Interviewer: The target is the bacterial Clp protease adaptor ClpS: MSTDVPFLPFEQGDPSHDEVVEIALPTRVVLYNDDWHTFDEVIEQIIRATSCSYDHAEACTYEVHHHGKSIVFEGDMGDCLRVSSVLEEISLHTQLEC

The starting binder is this nanobody: QVQLQESGGGLVQAGGSLRLSCATSTHISDFSAMAWFRQAPGKEREFVAVLRLRLGYTDYANSVKNRFTISRDNAKNTVYLQMNSLKPEDTAVYYCAARSPDRYGTSEEAFDNWGQGTQVTVSS

Computed backbone of the complex, before any changes:
């Protein structure tokens, strides 16, 4: 269970307020640091997985290296699973968070 | 100590072309990136172009996109800036900069090795 959920548990309203649908949190792909990939390998794989800019991939890689992890993608579950799968093609460690 | 030496600056008429060179005292592959910055009189130094040396990705300031091209010659340990369709507003001192491994980004502070600069003057 992730403790990083960005908002409080869903609050129940009375029946007349049940029409207010809580917007589901987007899923996030978190990339973790390791000691055997080079910066270039990680940058290239983030670009392959997410189609982001070089600058975004480089910033994520720096964040992973210096802070141990980085959120590299946010979207629906299907897209996050695809992104995680591409990252893990080279044995990077990922986790999905909601 | 790493030394960067710019050359190729000078006076050119608007619409003309000029190629700047930046030679390094070591292999350019020892850096994660090399870049060009410029400083016009009375203005802050601004980013012009970057070459990421390991993967070959380039990027340019919007003001020079499609007119300037950064490139390299590994055998000569040299990075170039080809400047085409020059405008009077391109007049500046142009600096070569190199970024050590494990640094990232294109801000001035990301670059830890700098040349002395070469003057480019574009006459109207």
């Amino acid at each position: 269970m992730s403790t990083d959920v960005p908002f409080l548990p869903f609050e129940q309203g009375d029946p007349s307020h049940d029409e207010v649908v809580e917007i589901a949190l987007p899923t996030r792909v978190v990339l973790y640091n390791d000691d055997w990939h080079t910066f270039d390998e990680v940058i290239e794989q983030i670009i392959r997985a997410t189609s982001c800019s070089y600058d975004h991939a480089e910033a994520c890689t720096y964040e992973v290296h210096h802070h141990g992890k980085s959120i590299v993608f946010e979207g629906d579950m299907g897209d996050c699973l695809r992104v995680s799968s591409v990252l893990e093609e080279i044995s990077l460690h990922t986790q999905l968070e909601c | 100590q790493v030394q960067l030496q710019e050359s190729g600056g000078g006076l050119v008429q608007a619409g003309g072309s000029l190629r700047l060179s930046c030679a390094t005292s070591t292999h350019i592959s020892d850096f994660s990136a090399m870049a060009w910055f410029r400083q016009a009189p009375g203005k802050e130094r601004e980013f012009v172009a970057v070459l990421r040396l390991r993967l070959g990705y380039t990027d340019y300031a919007n003001s020079v996109k499609n007119r300037f091209t950064i490139s390299r010659d590994n055998a000569k340990n040299t990075v170039y800036l080809q400047m085409n369709s020059l405008k009077p507003e391109d007049t500046a001192v142009y600096y070569c900069a190199a970024r050590s491994p494990d640094r990232y980004g294109t801000s001035e502070e990301a670059f830890d090795n700098w040349g002395q600069g070469t003057q480019v003057t574009v006459s109207s």

With residues numbered sequentially along each chain, how does it sit?

Designer: Every structure and outcome here is a computed prediction, with no assay behind it. The nanobody meets a helical, largely acidic face of ClpS. In CDR2, binder R52 lies against target Y54 and forms a salt bridge with target D55, which also has the like-charged binder D59 nearby. Binder R54 and L55 meet target D40, and binder Y57 rests on target I47 and Y54.

In CDR3, binder R99 pairs with target E58, as does the backbone of binder G105 through a hydrogen bond. Binder Y104 lies across target E58, A59 and Y62.

Interviewer: The first trial is Y57D, replacing the ring on target I47 and Y54. Is this variant worse at binding than the incumbent, our best design so far?

Designer: Yes, it is predicted to be worse, and it has no reliable placement. Aspartate probably suits this nonpolar patch poorly, and it adds negative charge near an acidic surface.

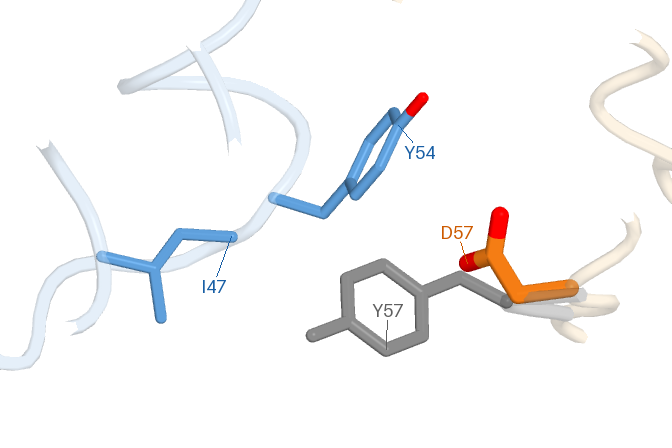
Y57D beside target I47 and Y54, with the old side chain gray, the new one orange and target residues blue. Only one of the repeated predictions is pictured each time, with dashes for its possible hydrogen bonds; a bond that most other predictions lack is treated as absent in the text.

Interviewer: Does binding get worse or better with Y57L, facing the same pair?

Designer: Worse, the prediction says, again without a settled pose. Leucine is hydrophobic, so that property alone seems insufficient. The ring's breadth may matter.

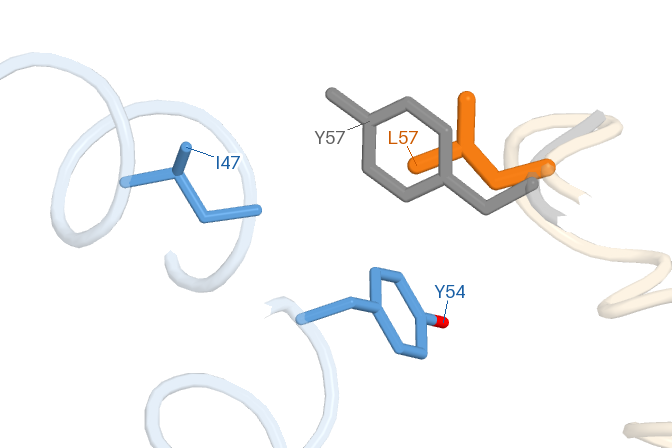
Y57L with target I47 and Y54.

Interviewer: Weaker or stronger with Y57S, also opposite target I47 and Y54?

Designer: Weaker, as modelled, and its placement is uncertain. Serine keeps a hydroxyl but presumably cannot cover the patch. Y57 stays.

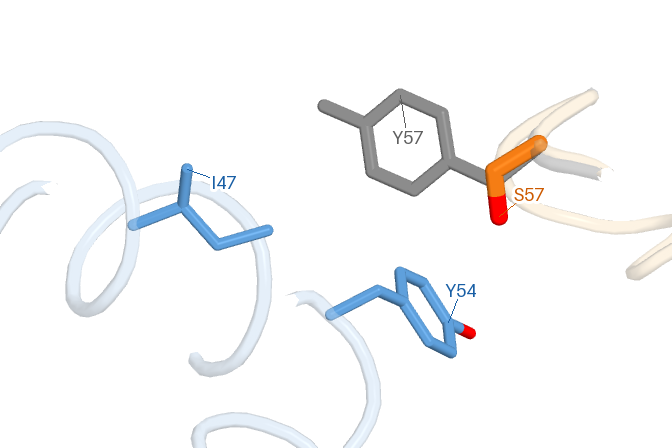
Y57S laid onto the earlier design's pose, with target I47 and Y54.

Interviewer: Binder R52 touches target Y54 and pairs with target D55. Does R52Y improve or worsen binding?

Designer: It improves predicted binding and becomes the incumbent. The tyrosine still meets target Y54, and binder L55 now reaches that ring too. The salt bridge and the G105 hydrogen bond are gone, but so is the close approach of binder D59 to target D55. Better packing and less repulsion may outweigh the losses.

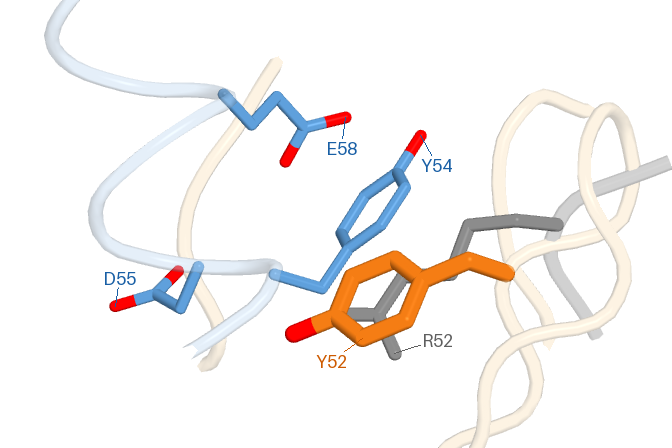
R52Y with target Y54, D55 and E58.

Interviewer: R99N replaces the CDR3 arginine paired with target E58. Is it worse than the incumbent?

Designer: Yes, far worse in the prediction, with no dependable pose. Asparagine is shorter and neutral, so losing the salt bridge is the likely cause.

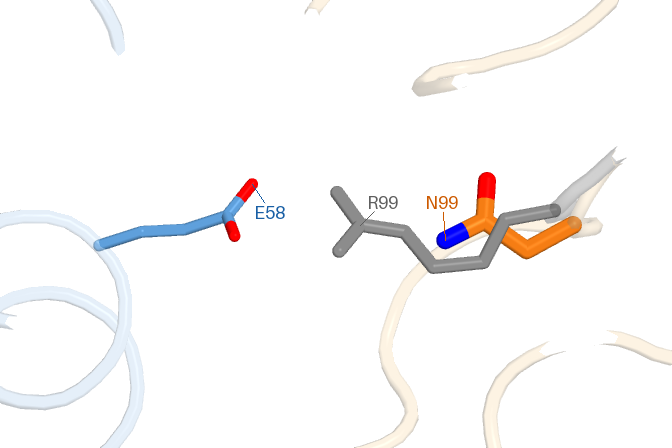
R99N laid onto the earlier design's pose, with target E58.

Interviewer: Binder L55 now nestles against target D40, I43 and Y54. Does binding get worse or better with L55A?

Designer: Much worse, most likely. The modelled complex has no clear arrangement. Alanine probably leaves a gap where leucine filled the space between those residues.

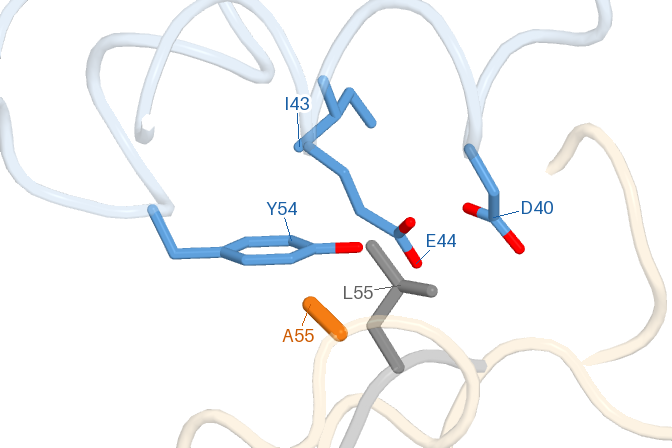
L55A with target D40, I43, E44 and Y54.

Interviewer: S107 in CDR3 has no consistent contact with the target. Weaker or stronger with S107G?

Designer: Stronger, by prediction, so the incumbent now carries R52Y+S107G. Glycine makes no lasting contact either, which leaves the gain unexplained by the interface. It might let the loop bend more comfortably.

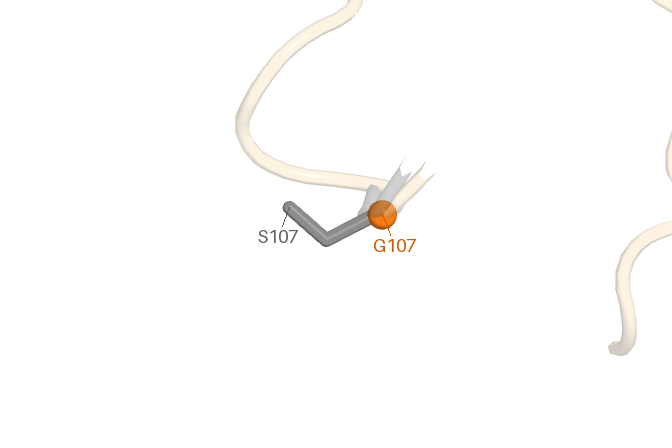
S107G, with no target residue close enough to be drawn.

Interviewer: Binder Y104 spans target E58, A59 and Y62. Does Y104V improve or worsen binding?

Designer: It worsens the computed binding. Valine still touches E58 and Y62 but loses A59, suggesting that it covers this stretch of helix less well.

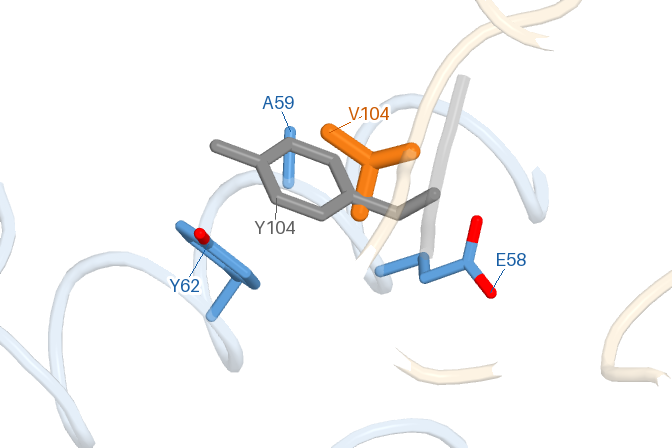
Y104V with target E58, A59 and Y62.

Interviewer: Y104R puts a positive charge where the ring meets those same residues. Is it worse than the incumbent?

Designer: Yes, it is expected to be far worse, and no convincing pose emerges. Although target E58 is close, a flexible, charged side chain seems a poor substitute for tyrosine's flat surface.

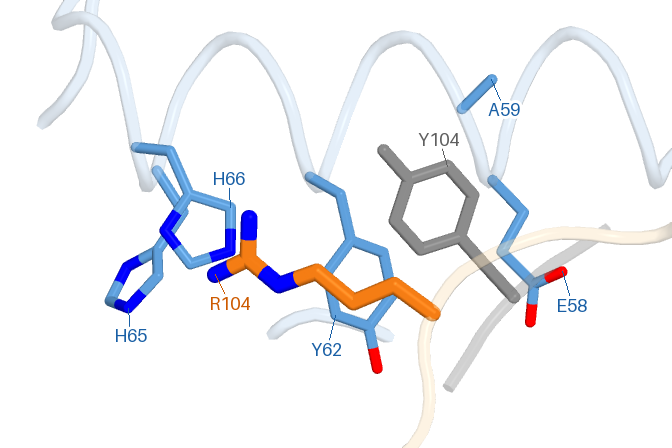
Y104R laid onto the earlier design's pose, with target E58, A59, Y62, H65 and H66.

Interviewer: D102 in CDR3 only grazes target Y62. Does binding get worse or better with D102Y?

Designer: Most likely neither, since the predictions are about level. The tyrosine also just brushes Y62, so this position seems too peripheral for a ring to help. The incumbent keeps D102.

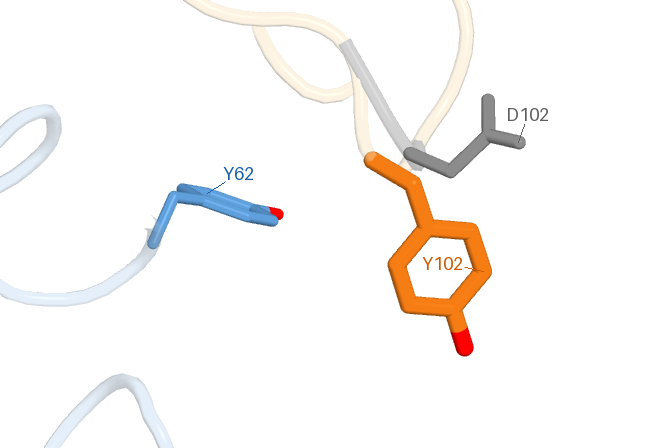
D102Y with target Y62.

Interviewer: Weaker or stronger with L55F, where leucine meets target D40, I43 and Y54?

Designer: Much weaker in the model, with no trustworthy placement. Phenylalanine may be too bulky or rigid. Taken with alanine, this suggests a space that needs a particular size.

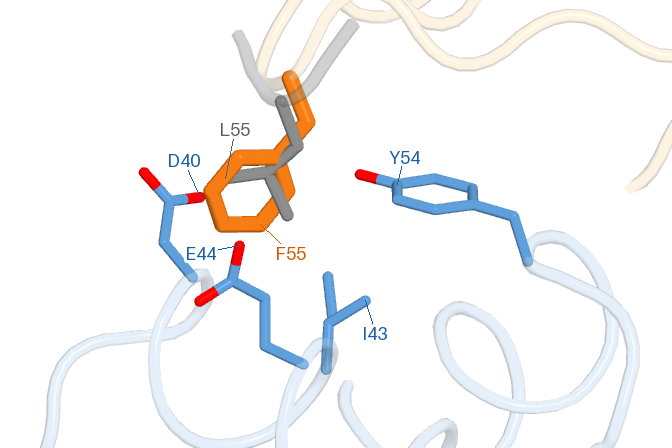
L55F with target D40, I43, E44 and Y54.

Interviewer: Binder R54 leans on target D40 and forms a salt bridge with it. Does R54N improve or worsen binding?

Designer: Neither; the prediction looks neutral, and the incumbent stands. Asparagine makes only glancing contact with D40, so that salt bridge appears dispensable.

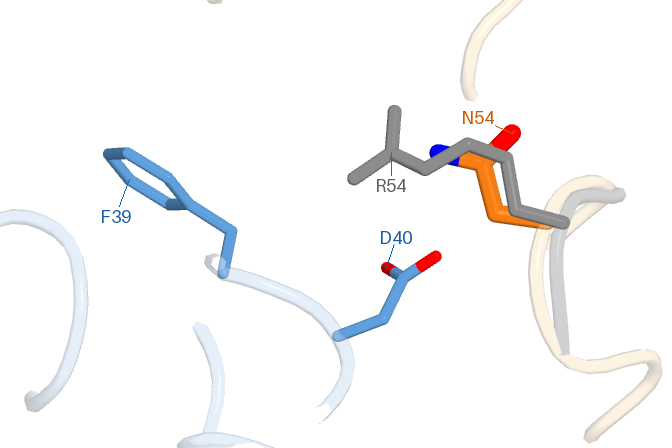
R54N with target F39 and D40.

Interviewer: L55G removes the side chain that meets target D40, I43 and Y54. Is it worse than the incumbent?

Designer: Yes, predicted binding is far worse and the pose is unresolved. Like alanine, glycine probably leaves the space empty, and it may also loosen the loop.

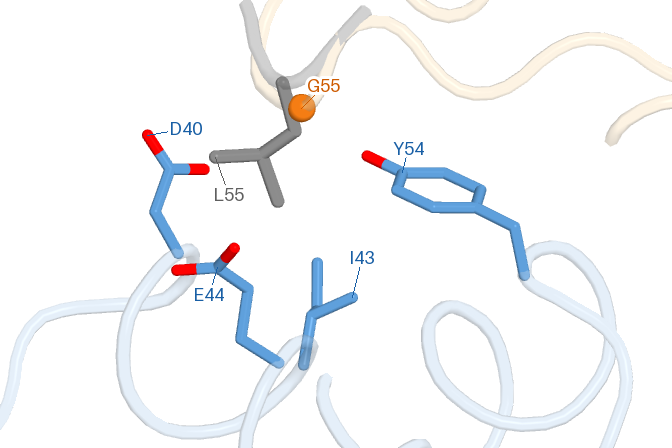
L55G laid onto the earlier design's pose, with target D40, I43, E44 and Y54.

Interviewer: Does binding get worse or better with R54Y, replacing the arginine paired with target D40?

Designer: Much worse, according to the model. The new ring only skims target D40 and the target's own Y54. Asparagine gave up the charge without harm, so awkward, rigid bulk is the likelier problem.

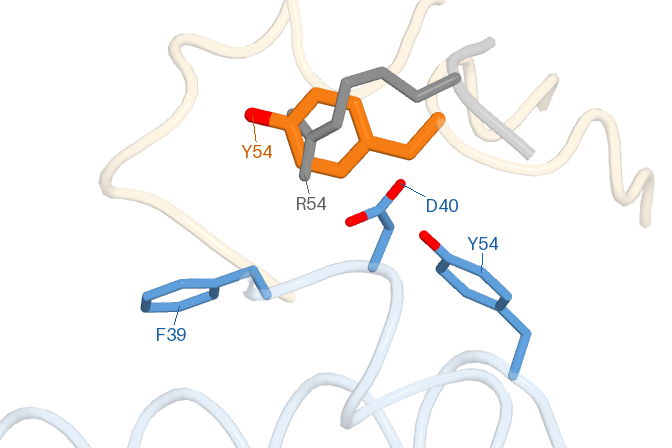
Binder R54Y with target F39, D40 and Y54.

Interviewer: Weaker or stronger with R54S, at that same contact with target D40?

Designer: Stronger, as computed, and it joins R52Y+S107G in the incumbent. Serine forms a hydrogen bond with D40. A compact donor seems to fit best, since asparagine makes no such bond and tyrosine probably crowds the site.

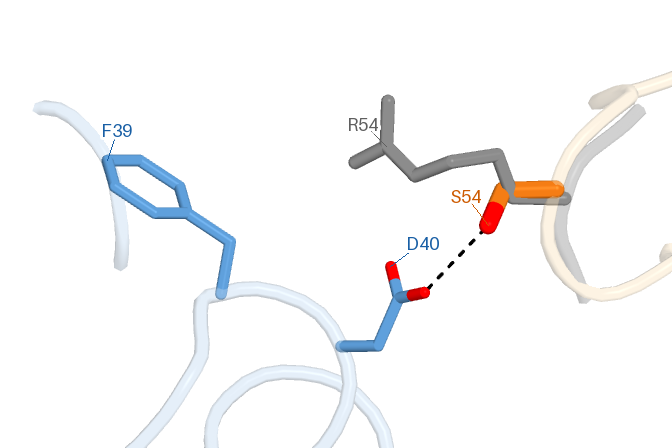
R54S with target F39 and D40.

Interviewer: Y104F removes the hydroxyl from the ring lying over target E58, A59 and Y62. Does it improve or worsen binding?

Designer: It worsens predicted binding greatly. Phenylalanine keeps E58 and Y62 but, like valine, loses A59. The hydroxyl may help seat the ring, although these contacts do not explain so large a drop.

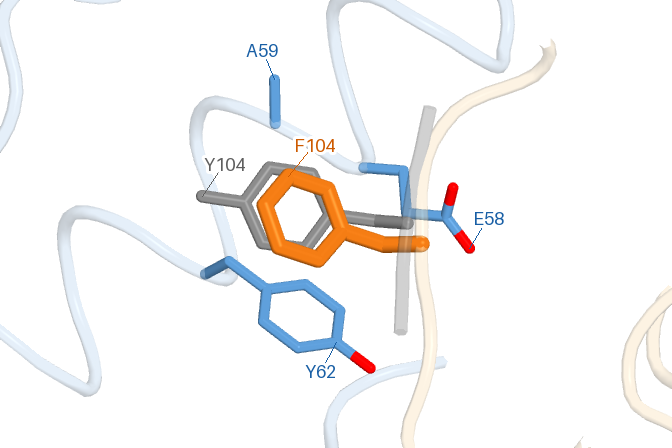
Y104F with target E58, A59 and Y62.

Interviewer: Binder Y52 rests against target Y54. Is Y52Q worse than the incumbent?

Designer: Yes, far worse by prediction, and it cannot be placed with any certainty. Tyrosine and the original arginine both offer a flat group at long reach, which the smaller glutamine may fail to supply.

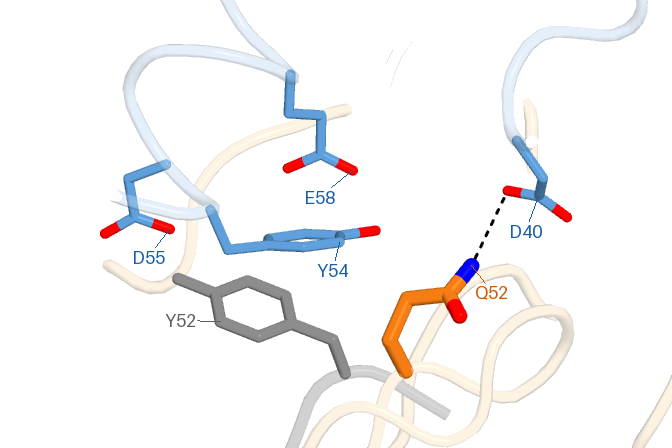
Y52Q with target D40, Y54, D55 and E58.

Interviewer: Does binding get worse or better with Y57A, trimming the ring on target I47 and Y54?

Designer: Far worse, most likely, with no well-defined pose in the model. As with aspartate, leucine and serine, the probable cost is the lost aromatic cover over that patch.

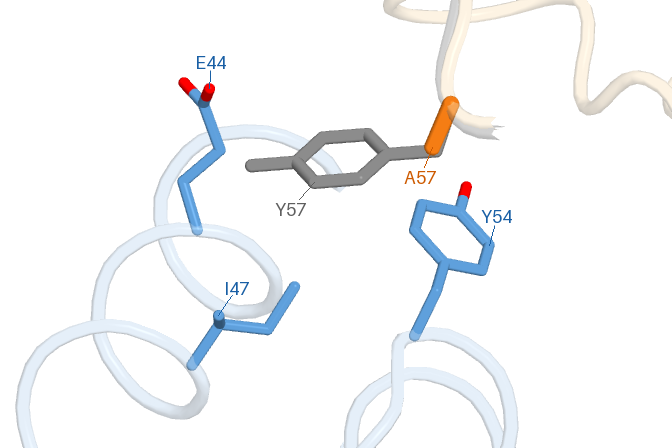
Y57A laid onto the earlier design's pose, with target E44, I47 and Y54.

Interviewer: Which design comes out best overall?

Designer: The one carrying R52Y+R54S+S107G: QVQLQESGGGLVQAGGSLRLSCATSTHISDFSAMAWFRQAPGKEREFVAVLYLSLGYTDYANSVKNRFTISRDNAKNTVYLQMNSLKPEDTAVYYCAARSPDRYGTGEEAFDNWGQGTQVTVSS

Its predicted binding is far better than that of the starting design, though confidence in the modelled interface is only moderate.

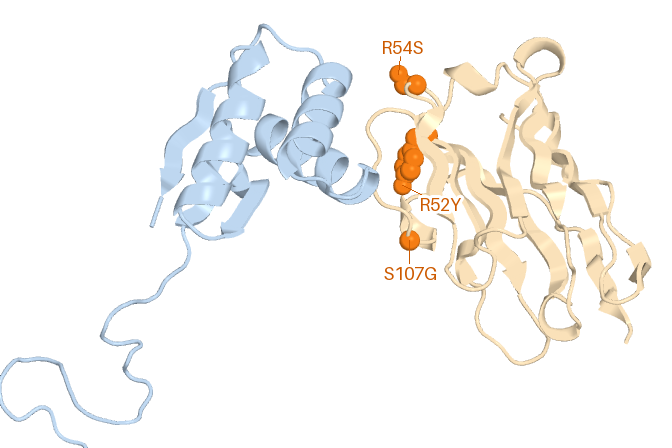
The whole final complex, with the target pale blue, the binder pale orange and the side chains that differ from the start as orange spheres.

Interviewer: What does this target want from a binder?

Designer: The predictions favor enclosing target Y54 with binder Y52, L55 and Y57, with Y57 also covering target I47. That means tyrosines at binder positions 52 and 57, and at 55 a leucine, whose size seems to suit the space. At binder position 54, they favor a small hydrogen-bond donor for target D40. In CDR3, they favor R99 paired with target E58 and a full tyrosine, hydroxyl included, at 104 across target E58, A59 and Y62. Glycine is preferred to serine at 107, for reasons the contacts leave open.

They argue against smaller side chains at binder positions 52, 55 and 57, rings at 54 or 55, and giving up R99 or Y104. Acidic as this face is, positive charge appears to help only in the right place: the arginine facing target E58 matters, while those facing target D40 and D55 can give way to neutral residues that fit better.